Side-chain changes in a minibinder against serine acetyltransferase

The starting design was a 71-residue minibinder whose β-strands lay against a largely helical surface of serine acetyltransferase from Coriobacteriia. All structures and binding outcomes described here were computed, and none was tested experimentally.

Target sequence (possibly a single domain): MNECFKLYKAAHACTKGPKFVRPLAGVFRHLSQFLFACHIGSQAEIGDGCLFQHNGVGCVISEKAVIGKNCEFYQHVTVGTLRGGVPIIEDDVSIGANAVLLGNIVIHKGAKIGAGAVVLCDVPESATAVGVPARIIMTSEM

Starting binder: HHDDDYEVDVVIFMKDGRLFIIVTVYEKDEDGNLRVVAVAIIEIYEGKINILIAYYDEDDDEFRFYFLFDN

Computed backbone of the complex, before any changes:
């Protein structure tokens, strides 16, 4: 477990505890911003086994995000709100550096998001999304 | 979300080459009296962060603990 994810887990646990531990959530989140330039919303639901490369430097993950198990995030990834919706990211997803995922979309199990992609639509299971705006490519198109 | 009369104190020190950050949460009553309701102990050493959170659960009259440690 890398250190930025450790700080997220501590912050998240504090949001689930009694009201008097909630101030500690902010401490852990701000410590991650100070040490790693990483913002992972304390209320985000993130499954075990997720890896934030380079301690999540430049990442911004919305408080409303729902992320499954064993996902991998490269640096400078944004998971954010558009029109009130926030992405749901299923298990085993890999998200390349500088990708931006916005709105009420689902990134299905095993999908891969190319570096720099701006993803505004659902990505099917095991598919790859690339480009701005992202388009879906299937691994068997060769 | 609303609340309330909590105060936070931070103490930072080195011991045996390790950096410790101790964050204490106090509850302040209407008369201004303070009591400790939670503490976080953060140890940073050689790029690793270890975390203990402890708080008093008045309903069960017990301390509760949450740990995130590396080997």
């Amino acid at each position: 477990m890398n250190e930025c994810f450790k700080l997220y887990k501590a912050a998240h646990a504090c949001t689930k505890g009694p009201k008097f531990v909630r101030p500690l959530a902010g401490v852990f989140r701000h410590l991650s911003q100070f040490l790693f330039a990483c913002h992972i919303g304390s209320q985000a639901e993130i499954g075990d086994g997720c890896l934030f490369q380079h301690n999540g430097v430049g990442c911004v993950i919305s408080e409303k995000a729902v992320i499954g198990k064993n996902c991998e995030f490269y640096q400078h990834v944004t998971v954010g709100t558009l029109r009130g919706g926030v992405p749901i990211i299923e298990d085993d997803v890999s998200i390349g550096a500088n990708a931006v995922l916005l709105g009420n979309i689902v990134i299905h199990k095993g999908a891969k998001i190319g570096a720099g992609a701006v993803v505004l639509c659902d990505v099917p299971e095991s598919a790859t999304a690339v480009g701005v705006p992202a388009r879906i490519i299937m691994t068997s198109e060769m | 979300h609303h609340d309330d009369d909590y105060e936070v104190d931070v103490v930072i020190f080195m011991k045996d080459g390790r950096l410790f950050i101790i964050v204490t949460v106090y509850e302040k009553d209407e008369d201004g009296n303070l009591r400790v309701v939670a503490v976080a102990i953060i140890e940073i050493y050689e790029g690793k962060i270890n975390i203990l959170i402890a708080y008093y659960d008045e309903d069960d009259d017990e301390f509760r603990f949450y740990f995130l440690f590396d080997n």

Binder strands 2 and 3 covered target F20, L24, V27, F28 and L31. Strand 4 ran from target E3 to F20, while strand 5 reached K6, K9, A10 and A13. Every change below was made in the binder, and the starting design served as the first running best.

1. The first mutant was D9E/I42A/Y55D. D9 had no persistent target contact, I42 lay against target F28 and L31, and Y55 covered target P18, F20 and V21. The complex was predicted to be far looser than with the running best, and the changes were discarded. No reliable pose emerged. Shortening I42 and putting a charge at 55 probably stripped cover from hydrophobic patches, though their effects could not be separated.

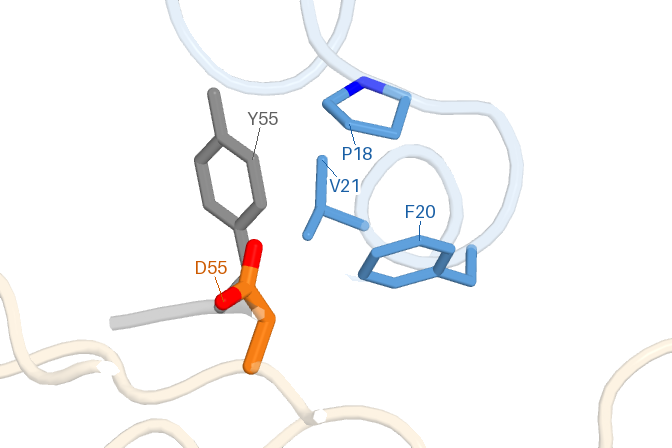
Y55D beside target P18, F20 and V21, with the old side chain in gray, the new one in orange and target residues in blue. Here and below, any dashes link polar atoms that lie close in one sampled model; the text follows the consensus of the predictions, so the two can differ.

2. In Y6R/I49M, the original Y6 rested on target F20. I49 hydrogen-bonded through the backbone to target E3 and K6 and nestled against E3, L7 and F36. The predicted effect on binding was strongly detrimental, and the mutant was set aside. Its placement was uncertain. Arginine may suit F20 less than an aromatic ring does, or flexible methionine may fill the isoleucine site poorly.

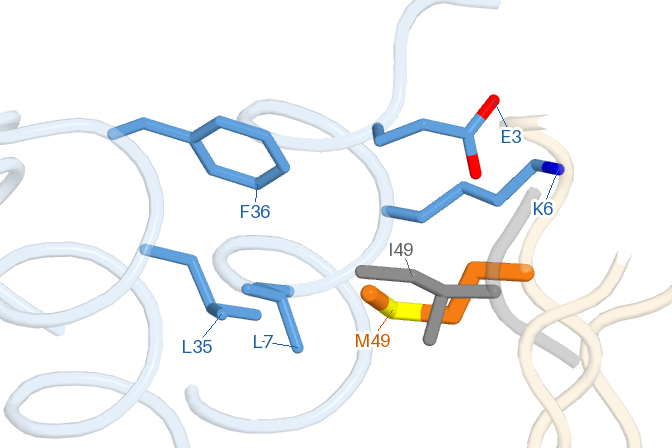
I49M with target E3, K6, L7, L35 and F36.

3. V37I/K48L replaced a valine touching target F20 and a lysine salt-bridged to target E3. It left predicted binding essentially unchanged and was not retained. I37 still met F20, whereas L48 only grazed E3, suggesting that the salt bridge contributed little.

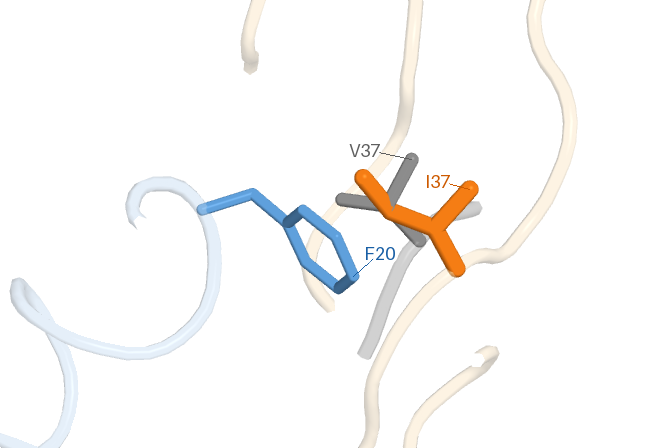
V37I next to target F20.

4. V25Q/I49V/I51L altered V25, which contacted target L24; I49, beside target L7 and F36; and I51, which met target A10 and F28. Predicted recognition of the target was much poorer, and the mutant was dropped. No dependable pose was found. The isoleucine sites may demand an exact shape, but polar glutamine beside L24 could also explain the loss.

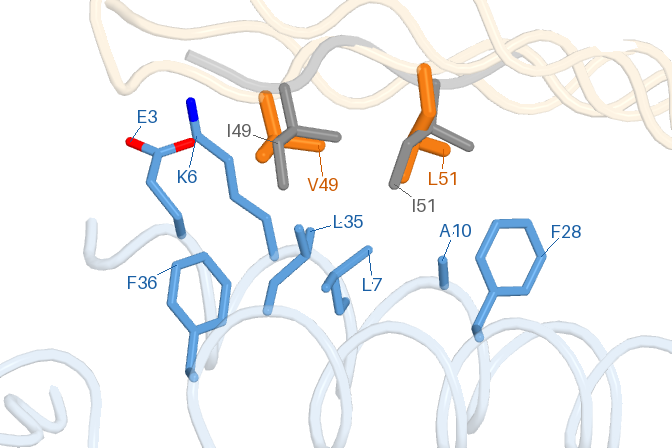
I49V and I51L among target E3, K6, L7, A10, F28, L35 and F36.

5. V23W enlarged a strand 2 residue lying against target L24 and V27. The mutant looked neither better nor worse than the running best in the prediction and was not kept. Tryptophan reached the same residues, while binder A40 lost touch with target L24 and binder Y55 with target F20. The site apparently had room for bulk without rewarding it.

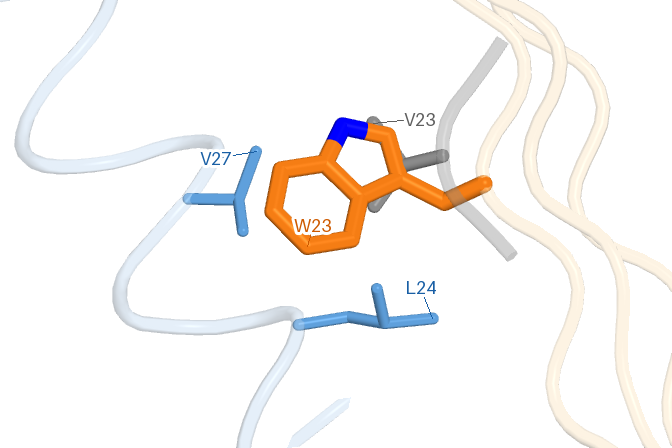
V23W alongside target L24 and V27.

6. D3G/K48L changed a loop aspartate with no lasting target contact and the lysine paired with target E3. It brought no predicted gain or loss, so the running best stood. G3 brushed target K19, L48 skimmed E3, and binder D4 gained a salt bridge to K19. The E3 pairing again seemed dispensable, although the new bridge may have compensated.

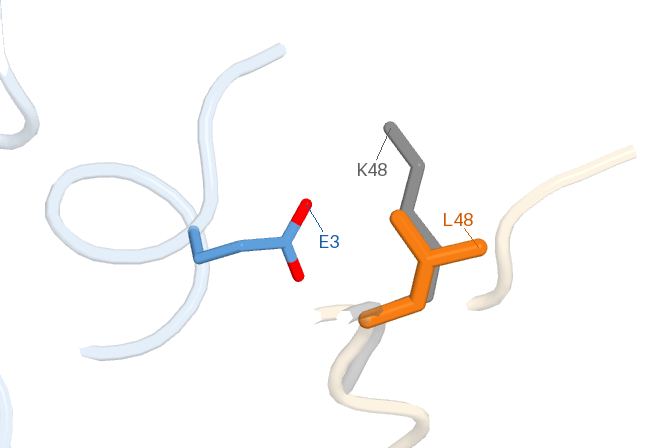
K48L near target E3.

7. In Y6F/I44L, Y6 had rested on target F20 and I44 had only grazed target L35. The modelled complex was about as tight as with the running best, and the changes were not adopted. F6 contacted target K19 and F20, L44 settled against L35, and binder K48 lost its salt bridge. The tyrosine hydroxyl appeared unnecessary.

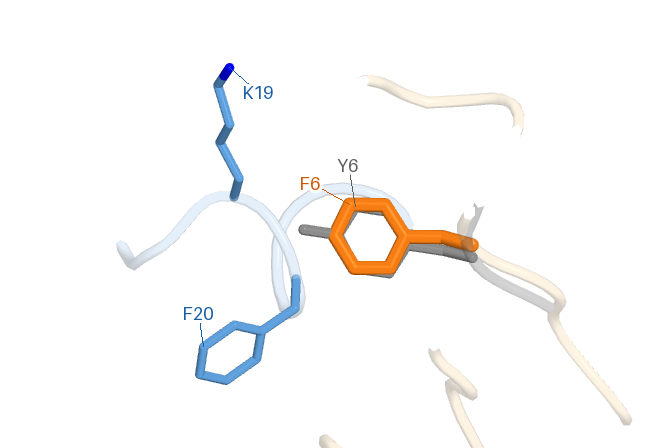
Y6F with target K19 and F20.

8. A38I/I51T changed an alanine lightly touching target F20, V21 and L24, and the isoleucine against target A10 and F28. The computed effect on binding was severely detrimental, and the mutant was rejected. It could not be placed with confidence. A branched side chain at 38 may have crowded the helix, and the smaller, polar threonine may have left the hydrophobic site at 51 underfilled.

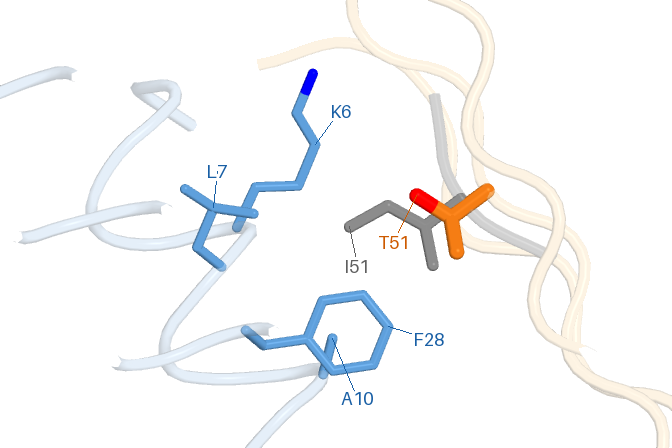
I51T, laid onto the earlier design's pose, with target K6, L7, A10 and F28.

9. V23Q put a polar residue where valine had met target L24 and V27. It made no clear difference to predicted binding and was not carried forward. Glutamine preserved those contacts, and binder Y66 gained contact with target K9, including a hydrogen bond to its backbone. Position 23 seemed to tolerate polarity as well as size.

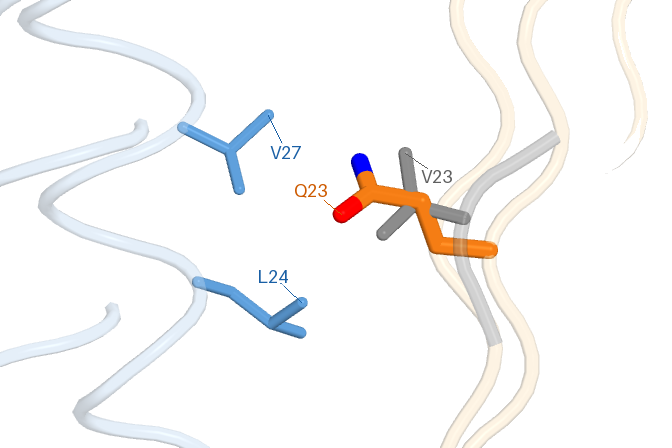
V23Q beside target L24 and V27.

10. A40Y/L68R replaced an alanine facing target L24 and a leucine lying across target K6, K9 and A10. Recognition was predicted to be far poorer, and neither change was kept. No credible pose resulted. Tyrosine may not fit where alanine approached the helix closely, and arginine may be repelled by the target lysines.

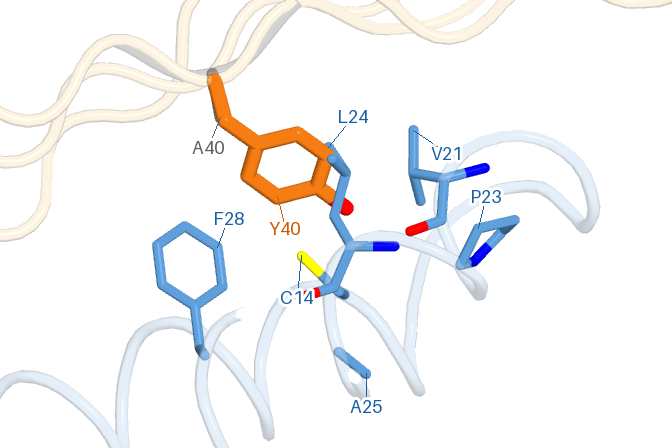
A40Y, laid onto the earlier design's pose, with target C14, V21, P23, L24, A25 and F28.

11. I49Q/I51A/Y56L removed the isoleucines contacting target L7 and F36 (I49) and A10 and F28 (I51), along with a tyrosine that skimmed target F20. The mutant looked like a much worse binder in the prediction and was discarded. Its pose was unresolved. Every mutant altering I49 or I51 had now fared very badly, suggesting that they anchor the interface, although neither was changed alone.

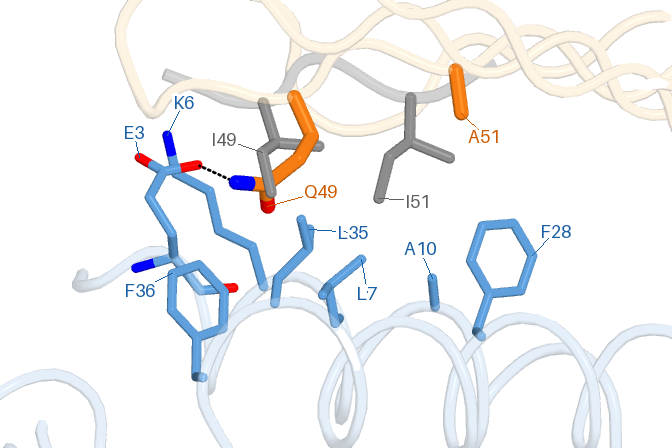
I49Q and I51A with target E3, K6, L7, A10, F28, L35 and F36.

12. In N50L/Y55V/Y56F, N50 and Y56 had marginal contacts with target K6 and F20 respectively, while Y55 covered target P18, F20 and V21. The mutant was dropped, as it was predicted to bind worse. V55 retained F20 and V21 but not P18, L50 made no lasting contact, and F56 remained marginal. Binder K48 lost its salt bridge, and binder L68 left target K6 and K9. Valine was perhaps too short to replace the ring at 55.

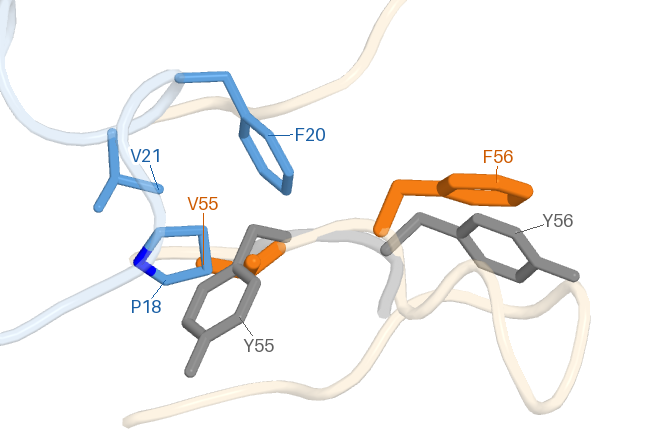
Y55V and Y56F near target P18, F20 and V21.

13. V23A shortened the valine against target L24 and V27. The complex was predicted to be tighter, and this mutant became the running best. Alanine kept only the V27 contact, so the contacts alone did not explain the gain. Since tryptophan and glutamine were tolerated, relief of a simple clash seemed unlikely, though a small residue may let the sheet settle more favorably.

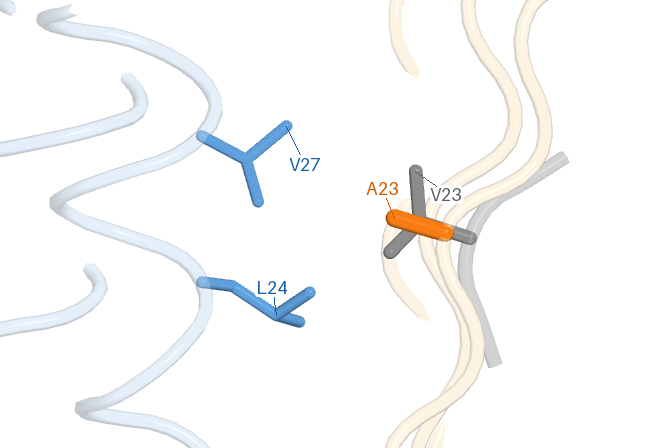
V23A with target L24 and V27.

14. I22V/V37R, made on the V23A design, changed I22, which had no persistent target contact, and V37, which touched target F20. The predicted effect on binding was favorable, and both changes joined the running best. V22 stayed off the interface and R37 lay against F20. Binder A38 gained contact with F20, binder Y66 hydrogen-bonded to the backbone of target A13 and G17, and binder L68 left target K6, K9 and A10. Arginine's long side chain can lie along an aromatic ring, which may have helped, but neither change was isolated.

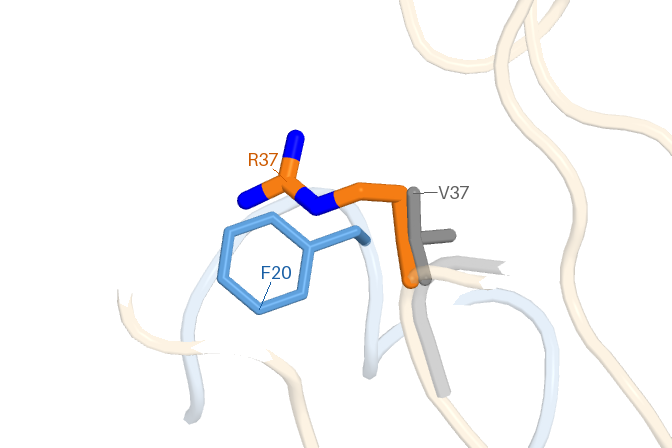
V37R next to target F20.

15. F63Y added a hydroxyl to a strand 5 residue with no regular target contact. It did not appreciably change predicted binding and was not retained. Y63 also stayed clear of the target. The contacts of binder L68 returned, while the new A38 contact and Y66 hydrogen bonds disappeared, suggesting that these arrangements were similarly favorable.

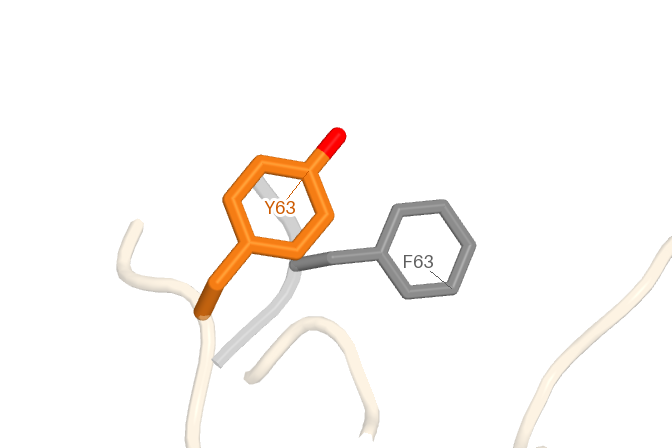
F63Y, with no target residue close enough to be drawn.

16. In N33K/Y66F/F67A, N33 had no stable target contact. Y66 had hydrogen-bonded to the backbone of target A13 and G17 and also touched target P18 and V21, while F67 lay on target K9, A10 and A13. Predicted recognition was better, and the mutant became the running best. F66 gave up the hydrogen bonds but kept its neighbors and added target C14. K33 and A67 made no lasting contact. Binder F69 gained target A10 and binder Y6 gained target P23, while binder A38 lost F20. Strand 5 may have repacked more snugly, though no single change could be credited.

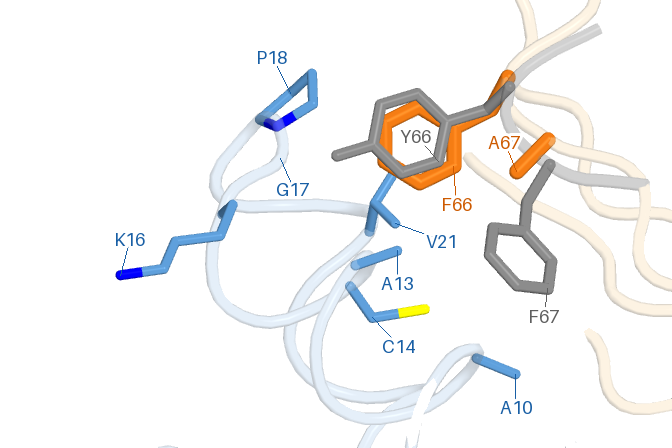
Y66F and F67A with target A10, A13, C14, K16, G17, P18 and V21.

The best design overall carried I22V/V23A/N33K/V37R/Y66F/F67A. It was predicted to bind far better than the starting design, with a confidently modelled interface.

Final binder: HHDDDYEVDVVIFMKDGRLFIVATVYEKDEDGKLRVRAVAIIEIYEGKINILIAYYDEDDDEFRFFALFDN

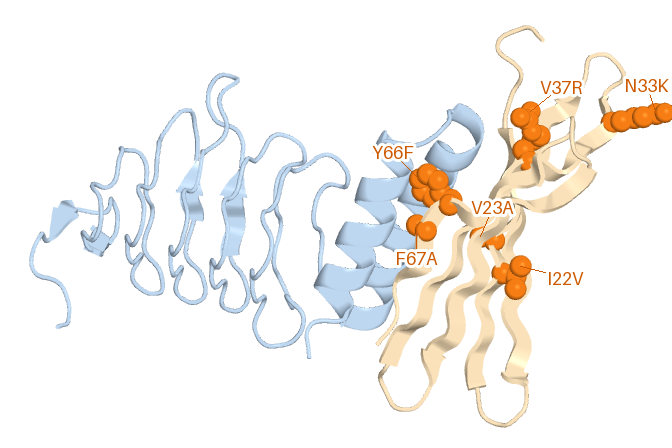
The whole final complex, with the target in pale blue, the binder in pale orange and side chains that differ from the start as orange spheres.

For this target, the predictions favor a broad hydrophobic sheet face. At its center, they favor keeping binder I49 against target L7 and F36, and binder I42, I51 and I53 around target F28. The best model placed binder Y6, R37 and Y55 around target F20, binder F66 over target A13, C14, G17, P18 and V21, and binder F69 along target K6, K9, A10 and A13. Alanine was preferred at binder position 23, and the salt bridge to target E3 appeared optional.

The predictions argue against replacing I49 or I51, shrinking I42 or Y55, enlarging A38 or A40, introducing glutamine at 25, or placing charges at 6, 55 or 68. These cautions all come from combined changes, so each remains an inference.